# Editing an antibody against a tautomerase family protein

The target is a tautomerase family protein from the Terrabacteria group: MPVYTVATELGRLNRTQMEKLAYGITTIHGEETGAPEPLIHVVFTGYPQGVAWSSGRPSAPNVIQASIRAGRSQEVRVRMMERMTALMCDVTGVSARDVIVALFDFPPHWAMEAGMVLPPTEKEAEAAWDAEFYARYPTDEQTSDA

The starting antibody Fv, numbered sequentially along each chain: VH: QVQLQESGPGLVKPSETLSLTCTVSGGSISSRSNQWGWIRQPPGKGLEWIGSIVGNGFSHYNPSLKSRVTISVDTSKNQFSLKMNSMTAADTAVYYCARLRKFRSPSRGGRLALGFDYWGQGTLVTVSS VL: QSALTQPPSVSGAPGQRVAISCTGSSANIVSMESLHWYQQLPRTAPKLLIYGNSDRPSGVPDRFSGSQSGTSASLVITGLQPEDEADYFCQSRGSSVFDQVFGTGTKVTVL

This is the structural model for those sequences.
Amino acid sequence: MPVYTVATELGRLNRTQMEKLAYGITTIHGEETGAPEPLIHVVFTGYPQGVAWSSGRPSAPNVIQASIRAGRSQEVRVRMMERMTALMCDVTGVSARDVIVALFDFPPHWAMEAGMVLPPTEKEAEAAWDAEFYARYPTDEQTSDA
Amino acid sequence: QVQLQESGPGLVKPSETLSLTCTVSGGSISSRSNQWGWIRQPPGKGLEWIGSIVGNGFSHYNPSLKSRVTISVDTSKNQFSLKMNSMTAADTAVYYCARLRKFRSPSRGGRLALGFDYWGQGTLVTVSS
Amino acid sequence: QSALTQPPSVSGAPGQRVAISCTGSSANIVSMESLHWYQQLPRTAPKLLIYGNSDRPSGVPDRFSGSQSGTSASLVITGLQPEDEADYFCQSRGSSVFDQVFGTGTKVTVL
Repeated sequence: MPVYTVATELGRLNRTQMEKLAYGITTIHGEETGAPEPLIHVVFTGYPQGVAWSSGRPSAPNVIQASIRAGRSQEVRVRMMERMTALMCDVTGVSARDVIVALFDFPPHWAMEAGMVLPPTEKEAEAAWDAEFYARYPTDEQTSDA
Repeated sequence: QVQLQESGPGLVKPSETLSLTCTVSGGSISSRSNQWGWIRQPPGKGLEWIGSIVGNGFSHYNPSLKSRVTISVDTSKNQFSLKMNSMTAADTAVYYCARLRKFRSPSRGGRLALGFDYWGQGTLVTVSS
Repeated sequence: QSALTQPPSVSGAPGQRVAISCTGSSANIVSMESLHWYQQLPRTAPKLLIYGNSDRPSGVPDRFSGSQSGTSASLVITGLQPEDEADYFCQSRGSSVFDQVFGTGTKVTVL
């Protein structure tokens, strides 16, 4: 956790653009929060042409949204949303006018990942959760290129 | 330990295409943890990032050079390459390849930082009119 | 892309303190939380000196320190040594998460 949902009209994103968006969202979230990259998920959804509306007219909005654990400052959230807006514009060429980024706070204990209730956004609690995660699900990813 | 070595011609004629290769040893070029970059330095001047490539994935370029730069990967040879079209005297520089690595920043609470931690020795490319 | 501006040169006698500034010219250097410093000795490749504003890689002496505030960062060298005579570059991200921007560079001269 988090899980970012990127919603665009079907066919707007090619494979390369999806890779760039996924990498960019993961990087922004990791840089701003310190979350381990394997725990940052990005899911792409496509909506059919003609099912999205703005101002009572057909439209094709580009949406990035996720629930994130409560405890991040508003300054951090605004910076994340600004950077993710810029990322979408950079990768796709769309205007910022047509980009929606929303980050929703939730209590950490309302979510579970890998069979473990999420920790509060405190350095010691996060470290303990991460240590337990890697103990249960060993991987080479944290030691690659060491 | 990772080591990088540039190879390619040291002399290029104006309007021709520069082609450089960086050979990586001591690590896999296809890891998504790293980016592989090209940086240049005109004689007596500063560093300019040319572009980078993520493992075996996508590339991204300095906007001022984007129209004439291509970076590619050959995973079977553990190499990445730079092609730069339409060379001019202003492109005379030492060309470096380097690894852009993600690592945790203790002073920033473990947040990720990207830095160029391993560099090749550089190769001088002169564009002779 | 926005430039990172550094003074062209600074100088000091052995044992003295010198400071090198790195100032962003635009909002794309927000908080500068991933700013790095490189040392380039004469006729050599750059070497990572400071990462993440103030962290030192293994093998970098503690007389090199980095700090950041707002849109400005600083590299400080205390106990200046003759071997510190080099070019120093800061580096951060541009307007895109993919872009890399180097500072204009500072030559440190040891008198």

The structures and binding effects here may be plausible, but all are computed predictions, not measurements.

## Mutant 1

The predicted effect of heavy R32E + R104E + G110F on affinity is strongly detrimental. Heavy R104 starts out hydrogen-bonded to the backbone of target G34, a bond glutamate cannot donate. Heavy R32 and G110 only graze target Y23 and G34, respectively. The mutant's placement is too uncertain to read new contacts.

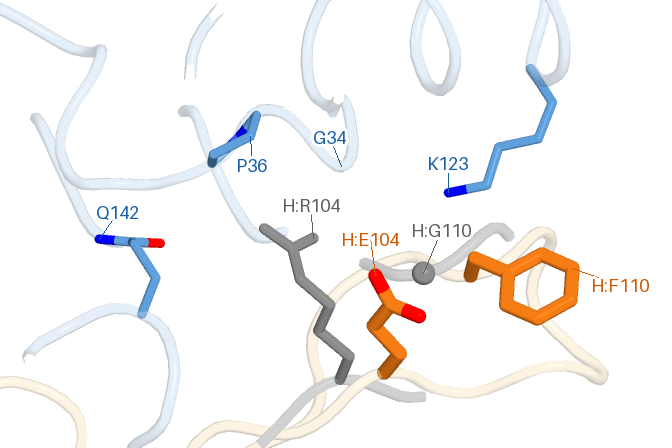
Heavy R104E + G110F near target G34 and P36, with old side chains gray, new ones orange and target residues blue. Each close-up shows one of several predicted models, with close polar atoms joined by dashes; the text goes by what most predictions agree on, which may be fewer bonds.

## Mutant 2

With heavy V54T + R99E + light V30F, the binder ends up binding far worse in the prediction, with no reliable placement. Heavy V54 rests against target Y23, a contact that polar threonine may suit less. Heavy R99 has no stable contact to lose, and light V30 only brushes target R79.

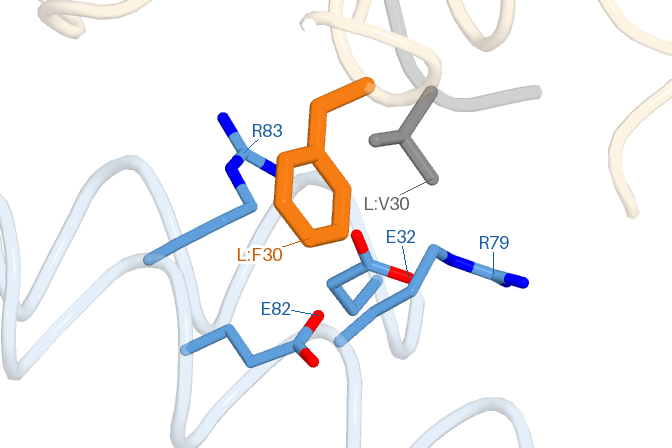
Light V30F near target E32, R79 and R83.

## Mutant 3

Heavy F58L + R111H + L112S sharply weakens predicted affinity and leaves the pose uncertain. All three edits shorten well-connected side chains, which probably costs contact area. Heavy F58 covers target E19, K20 and Y23, heavy R111 runs along target E31 to G34, and heavy L112 meets target G30 and E37.

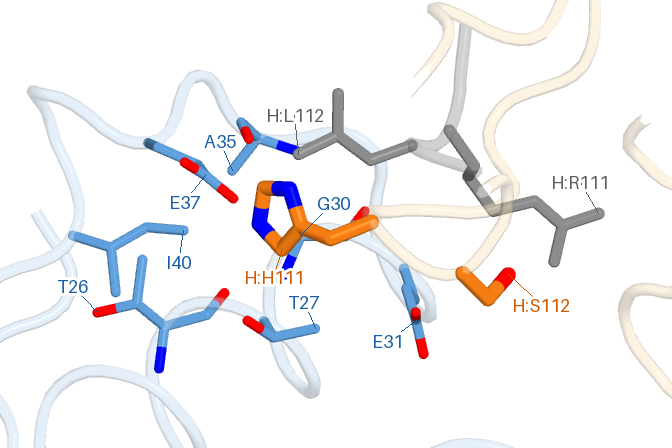
Heavy R111H + L112S, overlaid on the earlier pose near target G30, E31 and E37.

## Mutant 4

The expected effect of light S95I + V97Y is detrimental. Light S95 has no consistent contact, while light V97 sits against target T27, on a helix. A tyrosine ring may be too bulky there, though the mutant's pose is too doubtful to tell.

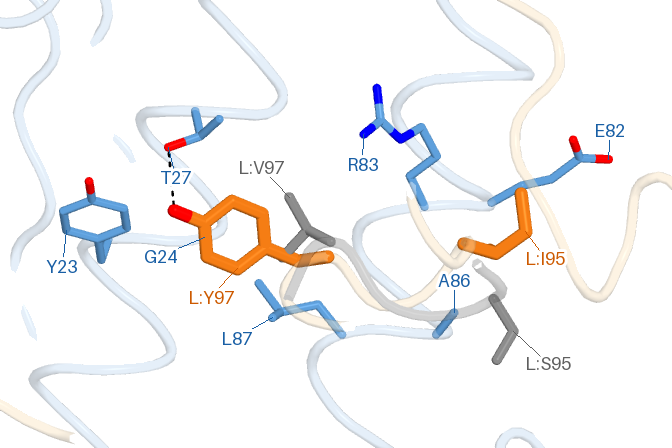
Light S95I + V97Y near target T27, R83 and L87.

## Mutant 5

As for heavy N34H + light E33N, the binder is predicted to bind better. Light E33 forms a salt bridge with target R79 but also lies near the negative target E32. Neutral asparagine gives up the bridge and hydrogen-bonds to that glutamate, so relief of repulsion may contribute. Heavy 34 makes no lasting contact either way, and heavy K102 loses its hydrogen bond to target T27. This becomes the best design so far.

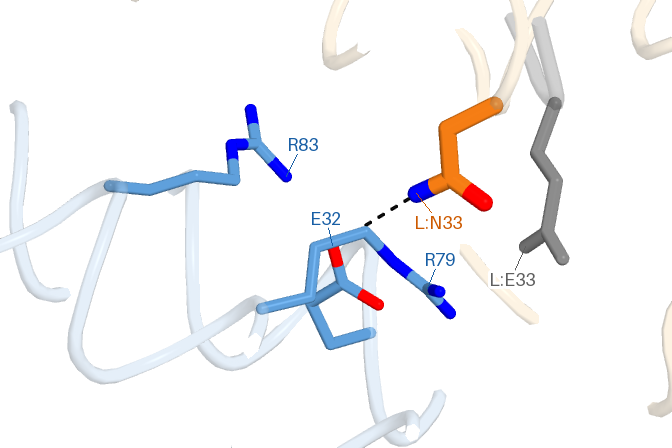
Light E33N near target E32 and R79.

## Mutant 6

Heavy K102Y + light V97T greatly lowers predicted affinity, and no dependable pose emerges. Tyrosine cannot keep heavy K102's salt bridge with target E37. Threonine matches light V97 in size but brings a hydroxyl to its contact with target T27 and I28, which may prefer a nonpolar partner.

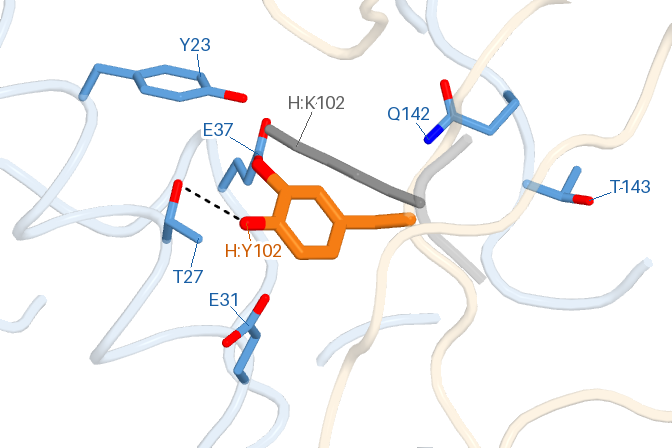
Heavy K102Y near target T27 and E37.

## Mutant 7

The computed effect of heavy R111L + light N33Y + F98G is severely detrimental, with the placement unresolved. Leucine cannot copy heavy R111's hydrogen bond to the backbone of target E32, and tyrosine may not fit where light N33 bonds to the same residue. Glycine removes the light F98 ring that lies against target K20 and L87.

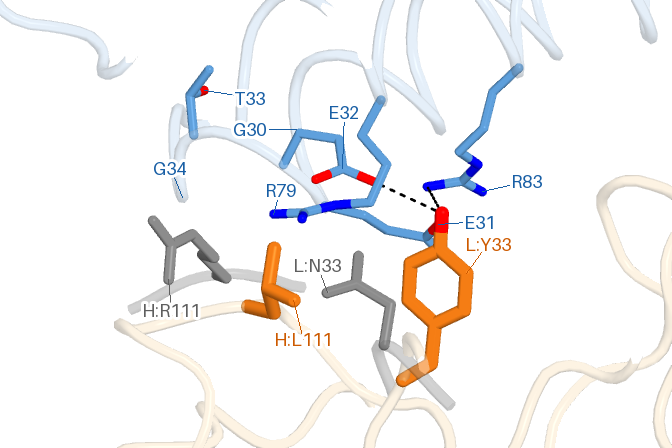
Heavy R111L + light N33Y near target E31, E32 and R79.

## Mutant 8

With heavy R101Y + K102W + light N33R, modelled binding ends up much worse, and the new contacts cannot be trusted. Heavy R101 leans on target A146, and heavy K102 again loses the charge that pairs with target E37. Arginine at light 33 could attract target E32, but might also repel target R79.

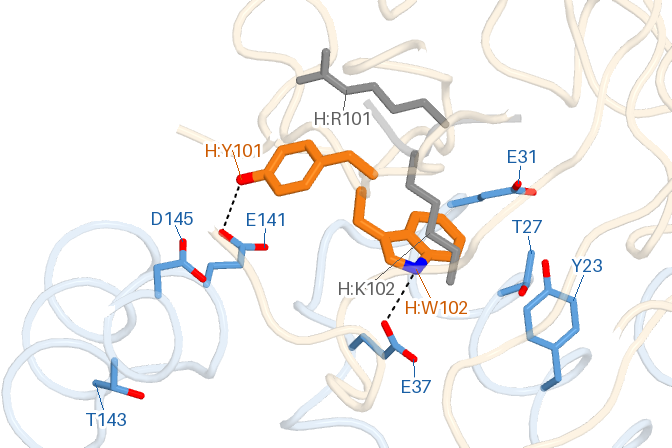
Heavy R101Y + K102W near target E37, E141 and D145.

## Mutant 9

Heavy S33K + light F98R markedly weakens expected affinity, leaving no clear pose. Heavy S33 only skims target T143. Light F98 has more to lose: arginine would put a positive charge beside target K20 and hydrophobic L87, plausibly a poor match for both.

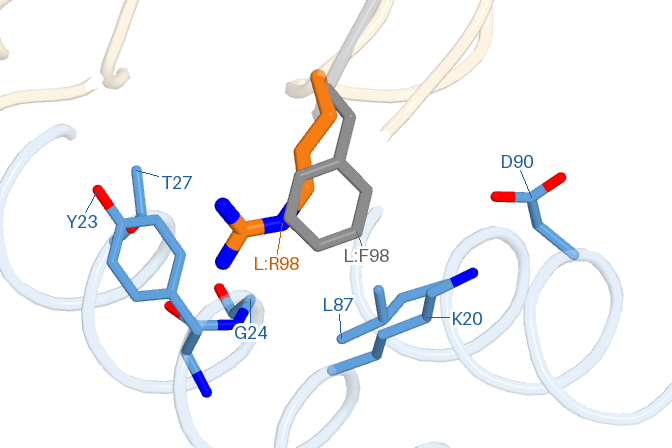
Light F98R, overlaid on the earlier pose near target K20 and L87.

## Mutant 10

The predicted effect of heavy R104S + L112Q + light V97K is highly detrimental, and the pose is again unreliable. Serine is probably too short for heavy R104's bond to target G34. The other edits put polar or charged groups into close contacts: heavy L112 against target G30, E31 and E37, and light V97 against target T27 and I28.

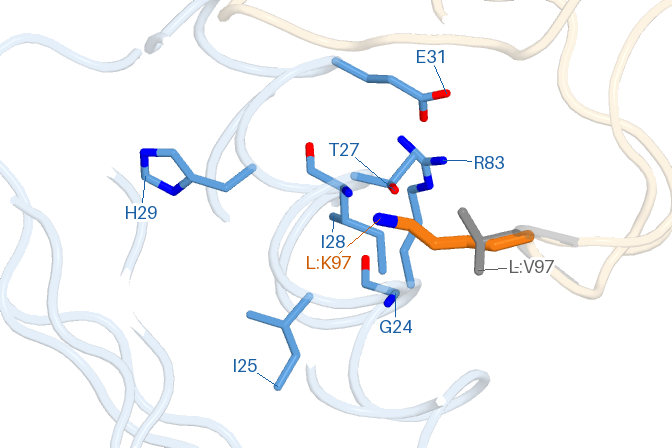
Light V97K, overlaid on the earlier pose near target T27 and I28.

## Mutant 11

As for heavy K102L + G110Y + L114V, the binder is expected to bind far worse. The tyrosine reaches target P36, E126, A127 and D130, hydrogen-bonding to the A127 backbone, but the pose shifts. Heavy 102 loses its salt bridge with target E37, and heavy 114 leaves target T27. Heavy V54 and R104 also lose hold of target Y23 and G34. The new contacts apparently cannot pay for the old ones.

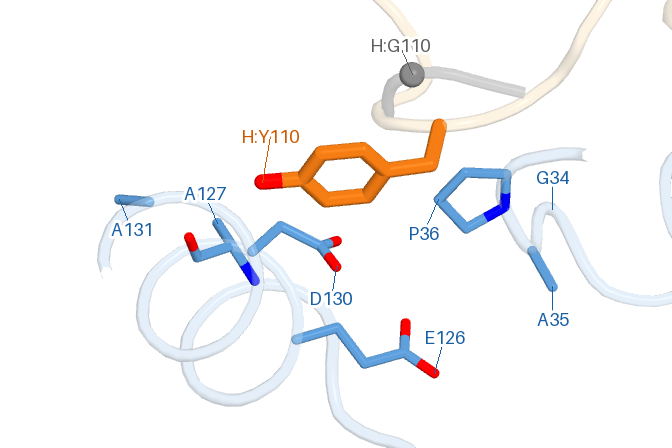
Heavy G110Y near target P36, A127 and D130, with the old binder overlaid on the new pose.

## Mutant 12

Heavy S33R + H60S + light S31N improves predicted affinity. The long arginine reaches target E141 in the acidic tail, and heavy R32 gains a salt bridge with target E19. Heavy 60 drops faint contacts with target K20 and D90, while light N31 just reaches target E31 and R83. The gains seem to outweigh lost hydrogen bonds from light N33 to target E32 and light S96 to target D90. All three edits carry forward.

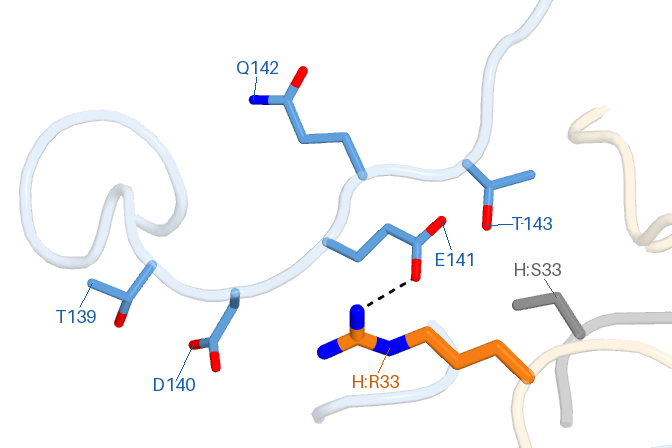
Heavy S33R near target E141 and T143.

## Mutant 13

The modelled effect of heavy S30N + N56S + light R93S is beneficial. Light R93 forms a salt bridge with target E31 but sits near the positive target R83. Serine removes both attraction and repulsion, echoing light E33N. Neither heavy-chain site holds a steady contact before or after, so the credit is unclear.

Elsewhere, heavy S60 and the heavy S59 backbone gain hydrogen bonds to target K20. The heavy R32 backbone bonds to target Y23, while heavy Q35 loses its bond there. This is now the best design so far.

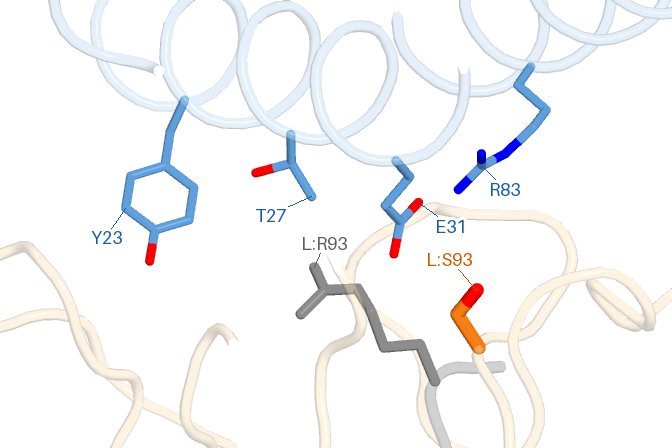
Light R93S near target E31 and R83.

## Mutant 14

With heavy S59I + L112V, predicted binding ends up worse. The shorter valine keeps the backbone hydrogen bond with target G30 but no longer reaches target E37. Heavy 59 and S60 both lose their bonds to target K20, and heavy R32 loses its bond to target Y23. A new bond from heavy S56 to target E19 seems insufficient compensation.

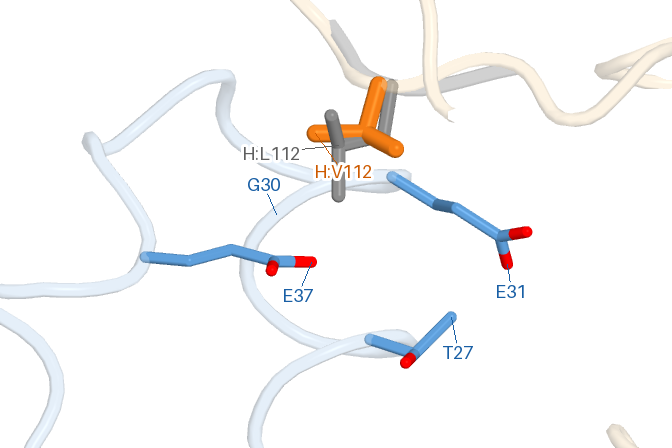
Heavy L112V near target G30, E31 and E37.

## Mutant 15

Heavy R33T + R99Q + light S34Y weakens expected affinity. Heavy R33, by now salt-bridged to target D145, trades that pairing for hydrogen bonds to target Y23 and E141. Heavy 99 loses its bond to the backbone of target A146, while light Y34 adds bonds to target E32 and the E31 backbone. Removing two positive charges near the acidic tail may cost more than these bonds return.

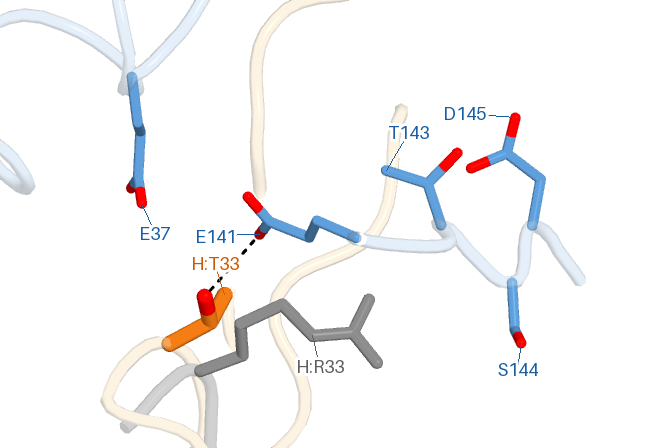
Heavy R33T near target E141 and D145.

## What this target wants

The best design overall is mutant 13, carrying heavy S30N + S33R + N34H + N56S + H60S and light S31N + E33N + R93S. Its predicted binding is far better than the starting design's, with moderate confidence in the interface.

Its sequence: VH: QVQLQESGPGLVKPSETLSLTCTVSGGSINSRRHQWGWIRQPPGKGLEWIGSIVGSGFSSYNPSLKSRVTISVDTSKNQFSLKMNSMTAADTAVYYCARLRKFRSPSRGGRLALGFDYWGQGTLVTVSS VL: QSALTQPPSVSGAPGQRVAISCTGSSANIVNMNSLHWYQQLPRTAPKLLIYGNSDRPSGVPDRFSGSQSGTSASLVITGLQPEDEADYFCQSSGSSVFDQVFGTGTKVTVL

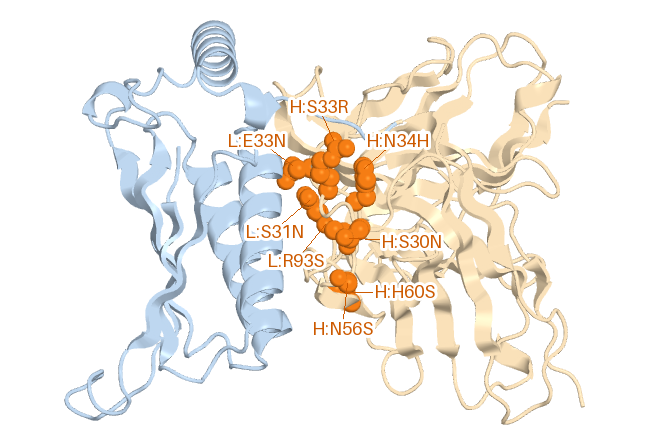
The final complex, with the target pale blue, the binder pale orange and changed side chains as orange spheres.

Every mutant combines edits, so single-position preferences are inferences. The predictions favor hydrophobic side chains along the target's helical face: heavy V54 and F58 at target Y23, light F98 between target K20 and L87, compact light V97 at target T27 and I28, and heavy L112 and L114 around target T27 to E31.

They favor long, positive side chains facing acids and backbone carbonyls: heavy K102 at target E37, heavy R104 and R111 along target E32 to G34, and heavy R32 at target E19. Heavy R33 and R99 hold the tail at target D145 and A146. Where opposite charges sit together, at target E32 and R79 or E31 and R83, small neutral residues fare best, as with light N33 and S93.

The predictions argue against shrinking the hydrophobic anchors or making them polar, removing heavy K102's charge, and putting aromatic rings at heavy 110 or light 97.